An aspartate on a helix, with a proline and an alanine just before it, marks a largely acidic site on the target, an ASCH domain-containing protein from Alphaproteobacteria. The binder is an antibody Fv, examined here as a ranked series of variants. All structures and changes in binding are computational predictions, not experimental observations.

Target sequence: MPAPRDALEHFAFGDSPATADALLALVLQGKKTATCWAASQGLKGSAPNARYVVLDGAGAPRAVIESTELVQRRFDEVPADFAAEEGEGDLSRAHWAAVHEDCFTREGTFAPDMALWCERFRLVEIIGEGADQ

Starting design: VH: QVQLQESGPGLVKPSETLSLTCTVSGFSVSSYHWHWVRQAPGKGLEWLGVIYKGGLKGYNTPFTSRLTISVDTSKNQFSLKLSSVTAADTAVYYCARSLDSYIDHWGQGTLVTVSS VL: EIVLTQSPDFQSVTPKEKVTITCRASQSVGSHLHWYQQKPDQSPKLLIKHATILQSGIPSRFSGSGSGTDFTLTINSLEAEDAATYYCQQSYDYPVTFGQGTKLEIK

Computed backbone of the complex, before any changes:
Amino acid sequence: MPAPRDALEHFAFGDSPATADALLALVLQGKKTATCWAASQGLKGSAPNARYVVLDGAGAPRAVIESTELVQRRFDEVPADFAAEEGEGDLSRAHWAAVHEDCFTREGTFAPDMALWCERFRLVEIIGEGADQ
Amino acid sequence: QVQLQESGPGLVKPSETLSLTCTVSGFSVSSYHWHWVRQAPGKGLEWLGVIYKGGLKGYNTPFTSRLTISVDTSKNQFSLKLSSVTAADTAVYYCARSLDSYIDHWGQGTLVTVSS
Amino acid sequence: EIVLTQSPDFQSVTPKEKVTITCRASQSVGSHLHWYQQKPDQSPKLLIKHATILQSGIPSRFSGSGSGTDFTLTINSLEAEDAATYYCQQSYDYPVTFGQGTKLEIK
């Protein structure tokens, strides 16, 4: 039996409500299967095979995902296929790098050689009002 | 054992659409990234594009208007369509698999000749 | 687009000798460079992944080195079966690109 949703770690993608909604939409469409964050922030409760509740921009639970791979990489060593799996823009590493540099700069963590936790995941469940359909 | 096998017509007329299928055995097509790479006779390897395990697609720039890569999970296959072909599209076409950036399996290759 | 330039284009070599093939990238690709062997009338086969890691089943006479922009494939004691064309490939950014190839023939 999987753990109850309220016992799982909850998070929203990105650093704004609009970004959280946009990235969640990519997950719900099956287009986003990876995410990363500054390793200096710690593991944030992540572990291989762990499950998480993804929140929308309003803080409502909308999906359950399951970690399938968790590795640490330098920002400048993130490869093209991982960048594409994040599902953004033209899927290029160059686009991924520009977007993530902006994000990490706003957080105050950016360096070209910064360590990232790089996580691959699968969508397990879609949640929402009326989600039983 | 992973096996990839290309199939499709070996001869295509100019201006028509080249259509190939790669049949995958040993692994689910949904679990990996799938590439098409071609090699003109006596020439090097040219990457055409990829369909990622999430369904998103990336095409090499010269082919963005002519190339379609798609997946049929019920048949465990993925496919290539290249429209408006010319003699320059004559090549051996390979299907290929990746997950961690490098291509770890290649199909046998199939020669497609575009006869002008 | 990242251009990979191999050297030499062609080399005629004697069995048992050491062979070195280079690949230079037009910009840094970190460690995301891979080497393939293609024997006549065959599909390519992966030799080295991530610049230095020998693929399972490949003889230990093959090795790879380098990072960033300059990479080397080495065959430490050439065997007749190593007559082939060798390609480097980068996976740092799209489009995926290959070097133009290095053809090795046996004297």

Numbering is sequential along each chain and follows no antibody scheme. Binder residues are labelled VH or VL, and unlabelled residues belong to the target.

At the start, VH Ser101 hydrogen-bonds to that aspartate, Asp81, and VH His33 to Glu85. VH Tyr52 lies against Ala84 and Leu91, while the VL loops meet Asp76, Glu77, Pro79, Ala80 and Arg93.

## Round 1: VL H32W and VL S91I

The binder bearing VL H32W and VL S91I is predicted to stick to the target far better than the starting design. In CDR-L1, the tryptophan keeps the histidine's hydrogen bonds to Glu77 and its contact with Pro79, and the larger ring also reaches Arg73. In CDR-L3, the isoleucine preserves a backbone bond to Ala80. Elsewhere, VH Ser98 gains a bond to Asp81, the VH Leu99 backbone bonds to Arg120, and VH Ser101 settles against Pro79. Broader packing may explain the gain, though neither edit can be credited alone. Both are carried forward.

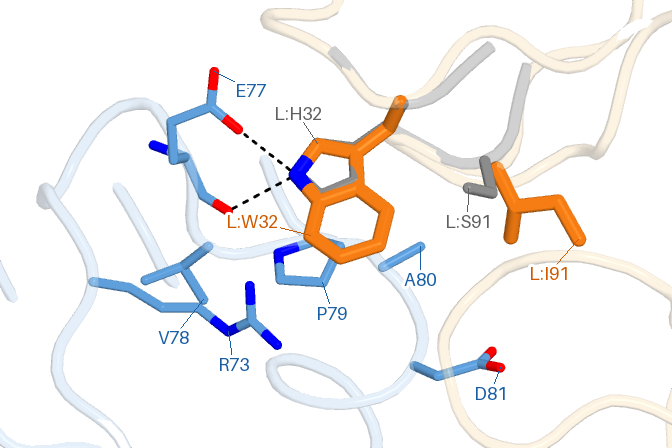
VL H32W and VL S91I beside Arg73, Glu77, Pro79 and Ala80, with old side chains gray, new ones orange and target residues blue. In every panel, a dashed line is a polar contact in that particular model; the text follows the consensus of the predictions, so the two can differ.

## Round 2: VH L56N

When VH L56N is modelled, the complex is stabilized relative to the best design so far. The CDR-H2 leucine rests against Lys31 and Leu91, whereas asparagine hydrogen-bonds to Lys31 while staying in contact with Leu91. A neutral amide of similar size probably suits this partly polar surface better. The edit is kept.

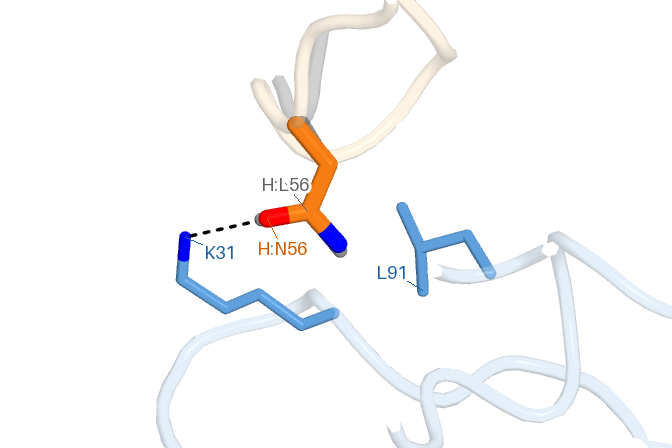
VH L56N with Lys31 and Leu91.

## Round 3: VL I91L and VL Y92R

Against the target, the variant with VL I91L and VL Y92R is predicted to perform far worse than the best design so far. Within CDR-L3, the leucine trades the backbone bond to Ala80 for contact with Asp81. The arginine retains the tyrosine's bonds to the target backbone but loses its packing against Asp76 and its hydrogen bond to Arg93. It also brings a positive charge close to Arg93, a plausible source of repulsion, although this round alone cannot separate the edits. Neither is kept.

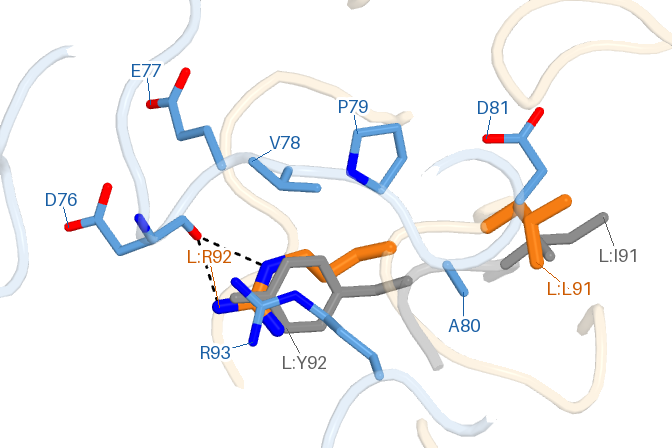
VL I91L and VL Y92R near Asp76, Ala80, Asp81 and Arg93.

## Round 4: VH H33N and VL D93T

The edits are VH H33N and VL D93T, and the predicted hold on the target is far looser. Beforehand, VH His33 in CDR-H1 lies against Asp81 and Glu85 and bonds to the latter, while VL Asp93 in CDR-L3 bonds to the backbone of Arg93 and Ala94. The variant cannot be placed reliably on the target, so its contacts are unknown, and either edit could be responsible. Both are discarded.

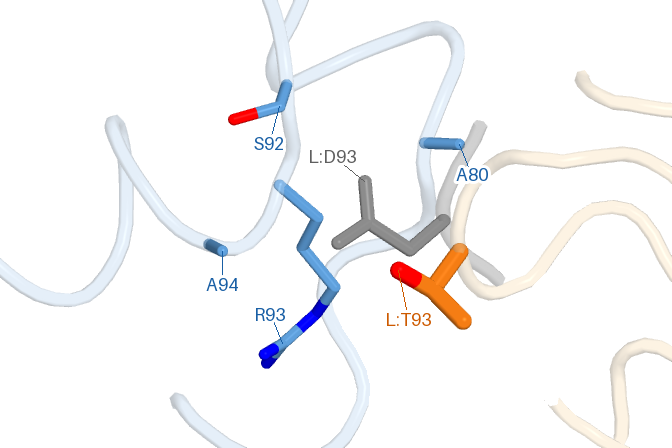
VL D93T with Ser92, Arg93 and Ala94.

## Round 5: VL I91L

The binder bearing VL I91L alone is expected to stick about as well as the best design so far. The leucine again exchanges the Ala80 backbone bond for contact with Asp81. VL Tyr92 gains contact with Glu77, while VH loses some contacts with Asp81 and Glu85. Either aliphatic side chain seems acceptable here, which points to VL Y92R as the main cause of the loss in round 3. The isoleucine stays.

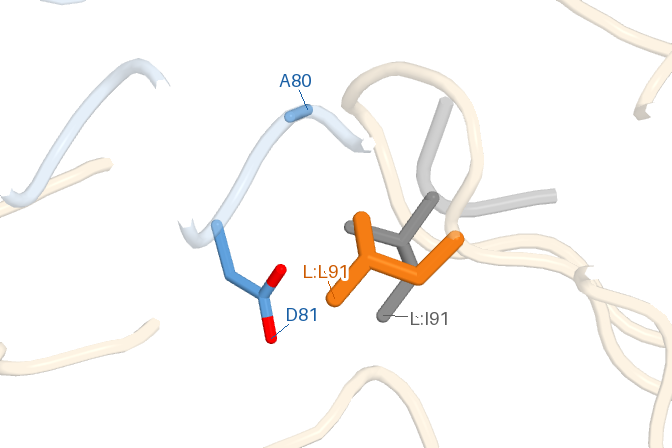
VL I91L beside Ala80 and Asp81.

## Round 6: VH G54W

When VH G54W is modelled, the complex is strongly destabilized. The CDR-H2 glycine only grazes Gly30 and Lys31, whereas tryptophan presses against Lys31, Ala84, Glu85 and Leu91. Meanwhile, VH Lys53 loses its packing with Glu85, and VH Leu99 its packing with Arg120. The ring may crowd the interface, or the loop may need the flexibility of glycine, so added contact need not be an advantage. The glycine is retained.

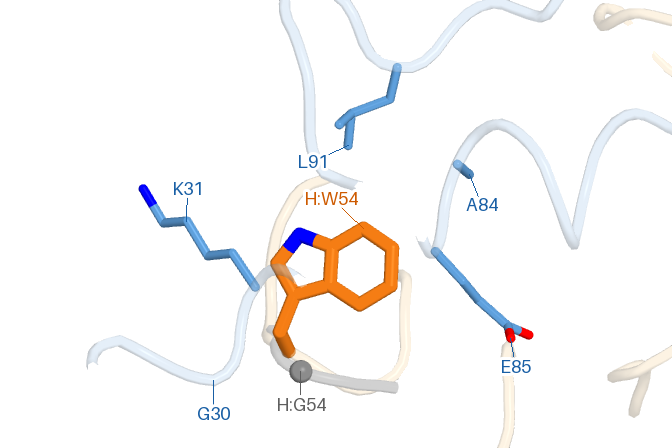
VH G54W among Gly30, Lys31, Ala84, Glu85 and Leu91.

## Round 7: VH S101K

Against the target, the VH S101K variant is computed to perform far worse than the best design so far. The CDR-H3 serine fits against Pro79 and Asp81 and hydrogen-bonds to the aspartate. Lysine might seem a natural partner for that acid, but no dependable structure of the complex emerges. Its long side chain may simply not fit where serine does. The edit is dropped.

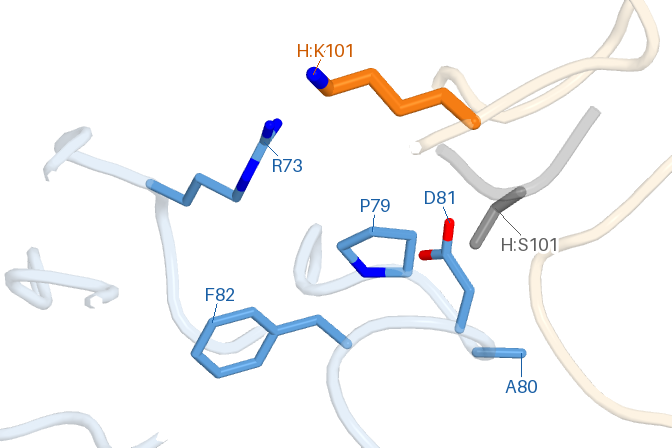
VH S101K near Arg73, Pro79, Asp81 and Phe82.

## Round 8: VH H33Y and VH S101T

With VH H33Y and VH S101T, the binder's predicted hold is looser. The tyrosine keeps a hydrogen bond to Glu85 and adds one to the Asp81 backbone, but no longer packs against Glu85. The threonine preserves most of the serine's contacts, losing the side-chain bond to the Asp81 backbone. Nearby, VH Ser98 loses its bond to Asp81 and VH Leu99 parts from Arg120. The added bulk may shift CDR-H3, though the effects of the edits cannot be separated. Neither is carried forward.

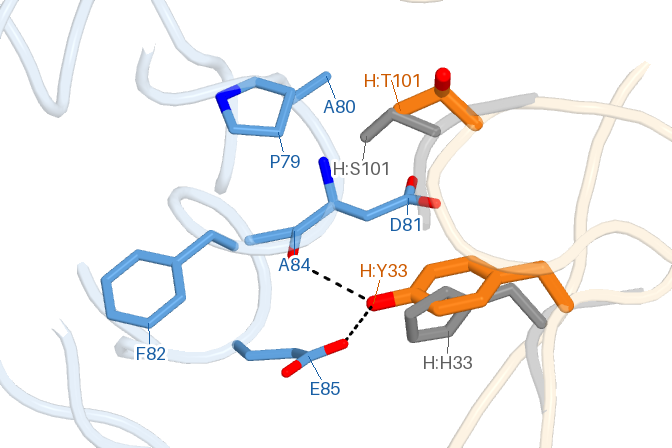
VH H33Y and VH S101T around Pro79, Asp81, Ala84 and Glu85.

## Round 9: VH S101P and VL W32K

The binder bearing VH S101P and VL W32K is predicted to stick far worse than the best design so far. Its position on the target is uncertain, so only the earlier contacts offer a guide. Proline lacks the backbone NH and the hydroxyl that serine can offer Asp81, and lysine lacks the flat ring that covers Arg73, Glu77 and Pro79. Either loss could matter, and both edits are set aside.

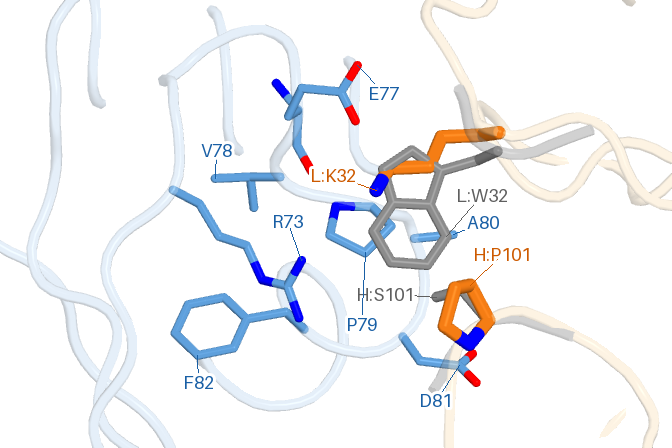
VH S101P and VL W32K, laid onto the earlier design's pose, with Arg73, Glu77, Pro79 and Asp81.

## Round 10: VL G30S

When VL G30S is modelled, the stability of the complex is essentially unaffected. The CDR-L1 glycine hardly meets Glu77, while serine rests against it. However, VL Ser31 loses its hydrogen bonds to Glu77, and VL Trp32 loses its bond to that side chain. Gain and loss may cancel, and the glycine stays.

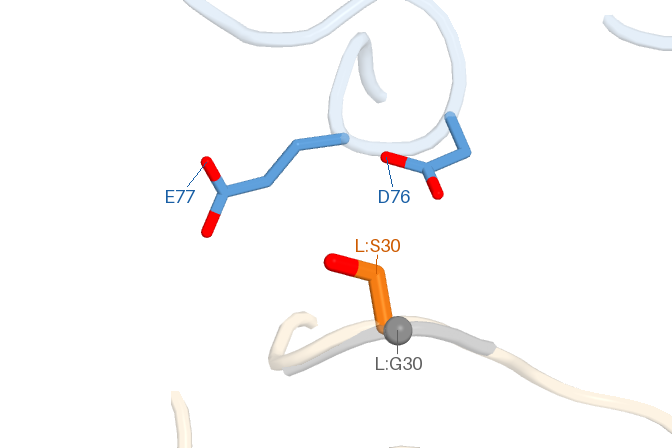
VL G30S next to Asp76 and Glu77.

## Round 11: VL Y94T

Against the target, the VL Y94T variant is predicted to perform better than the best design so far. The CDR-L3 tyrosine lies against Ala80 and bonds to Asp81, whereas threonine only brushes Ala80 and Ser92, so the local contacts do not explain the gain. Elsewhere, VH Asn56 gains bonds to the backbone of Lys31 and Ala84, and VH Tyr52 moves from Leu91 to Asp81, although VH Lys53 and VH Ser98 lose contacts. A smaller residue may let CDR-H2 seat more favorably. The edit is kept.

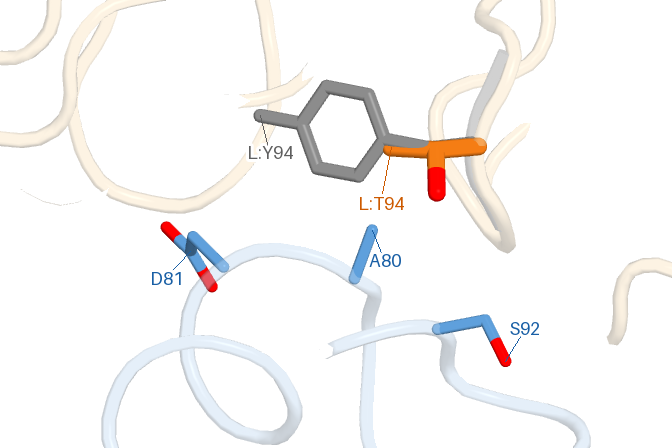
VL Y94T with Ala80, Asp81 and Ser92.

## Round 12: VL V96L

The edit is VL V96L, and the computed hold on the target is tighter. The CDR-L3 valine makes no lasting contact with the target, while the longer leucine just reaches Ala80, and VL Trp32 loses its packing against Glu77. These small shifts do not clearly account for the result, though leucine may fill space near Ala80 better. It is carried forward.

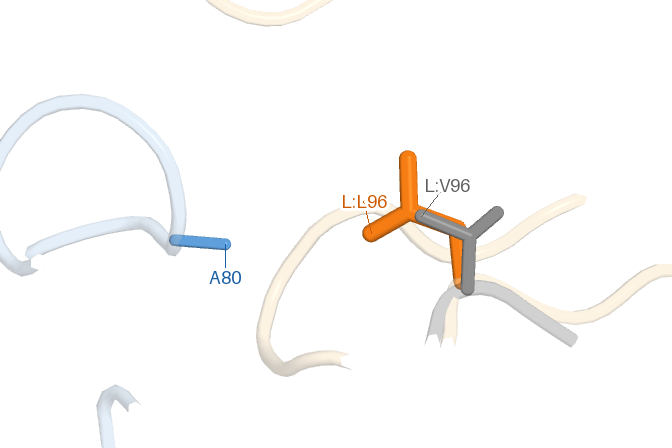
VL V96L near Ala80.

## Round 13: VH N56E

The binder bearing VH N56E is expected to stick far worse than the best design so far. Glutamate lies against Lys31 and Leu91 but loses the asparagine's bonds to the backbone of Lys31 and Ala84, and it forms no salt bridge with the lysine. An amide can donate hydrogen bonds to backbone carbonyls, which may explain why asparagine outranks both glutamate and the original leucine. The asparagine remains.

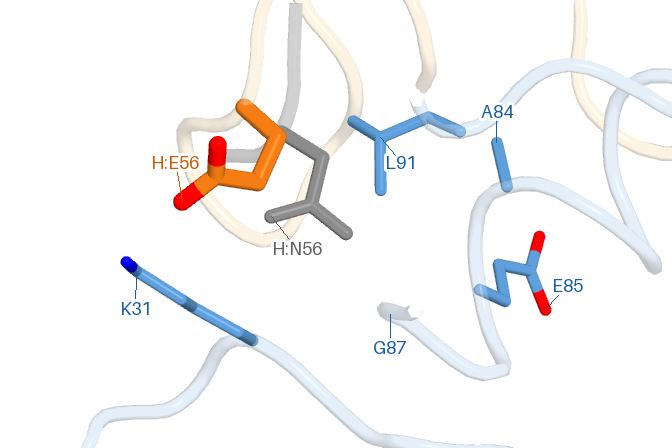
VH N56E among Lys31, Ala84, Glu85 and Leu91.

## Round 14: VH H33D

When VH H33D is modelled, the complex is destabilized. The histidine's contact with Asp81 and bond to Glu85 give way to a negative charge close to both acids. VH Lys53 gains a salt bridge to Glu85 but also approaches the like-charged Arg120. Repulsion and the lost hydrogen bond probably outweigh that bridge, and the histidine is retained.

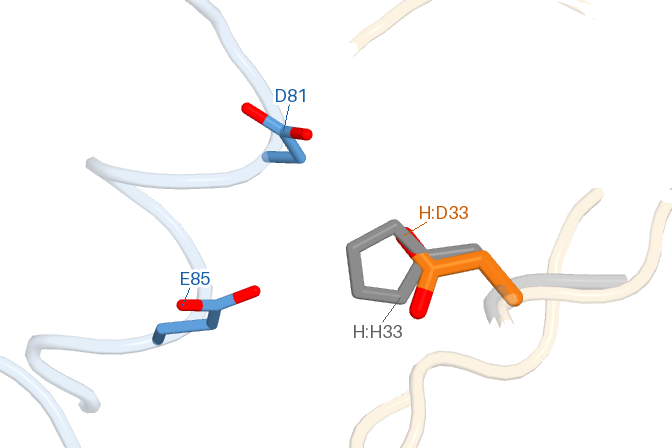
VH H33D beside Asp81 and Glu85.

## Round 15: VL T94V

Against the target, the VL T94V variant is predicted to perform on par with the best design so far. Valine rests against Ser92, which the similarly shaped threonine only skims. Given the lower rank of tyrosine, compact size seems to matter more here than a hydroxyl. The threonine stays.

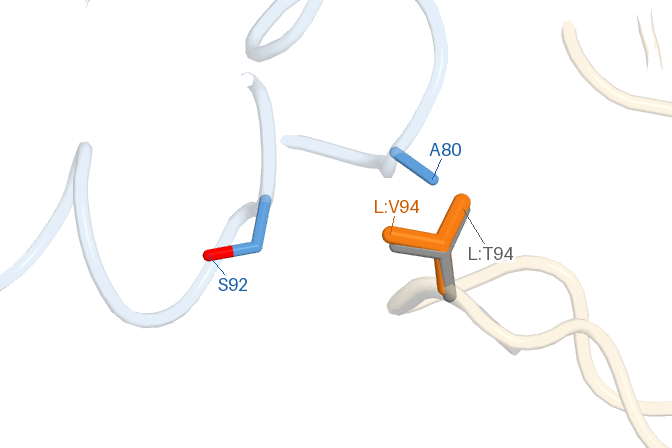
VL T94V with Ala80 and Ser92.

## What the predictions favor

The best design overall is that of round 12, which carries VH L56N with VL H32W, S91I, Y94T and V96L. It is predicted to bind far better than the start, and its interface is modelled with confidence.

Final design: VH: QVQLQESGPGLVKPSETLSLTCTVSGFSVSSYHWHWVRQAPGKGLEWLGVIYKGGNKGYNTPFTSRLTISVDTSKNQFSLKLSSVTAADTAVYYCARSLDSYIDHWGQGTLVTVSS VL: EIVLTQSPDFQSVTPKEKVTITCRASQSVGSWLHWYQQKPDQSPKLLIKHATILQSGIPSRFSGSGSGTDFTLTINSLEAEDAATYYCQQIYDTPLTFGQGTKLEIK

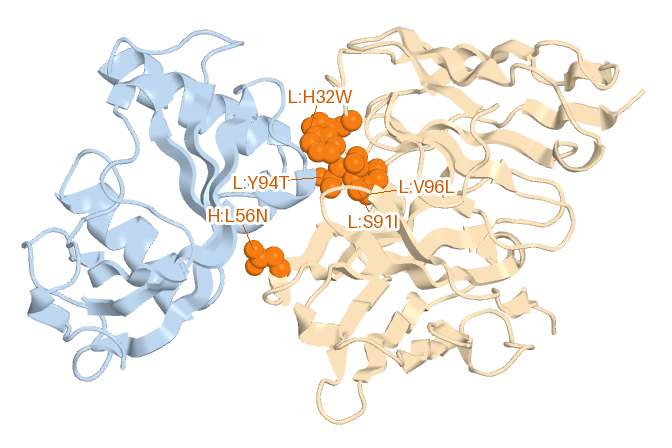
The whole final complex, with the target pale blue, the binder pale orange and side chains that differ from the start as orange spheres.

The predictions favor a binder that meets this acidic site with well-fitting hydrogen-bond donors. In VH, these are a small serine at 101 against Pro79 and Asp81, a histidine at 33 by Asp81 and Glu85, and an asparagine at 56 reaching the target backbone. In VL, the favored design has a broad aromatic donor at 32 for Arg73, Glu77 and Pro79, and isoleucine or leucine at 91, although the benefit at these positions is assessed only jointly. It retains VL Tyr92 and VL Asp93 against Arg93, and does best with a compact threonine or valine at VL 94 and a leucine at VL 96.

The predictions disfavor placing an acid at VH 33 or VH 56, or an arginine at VL 92 beside Arg93. They also disfavor large side chains at VH 54, VH 101 and VL 94, even when these add contacts or offer a complementary charge.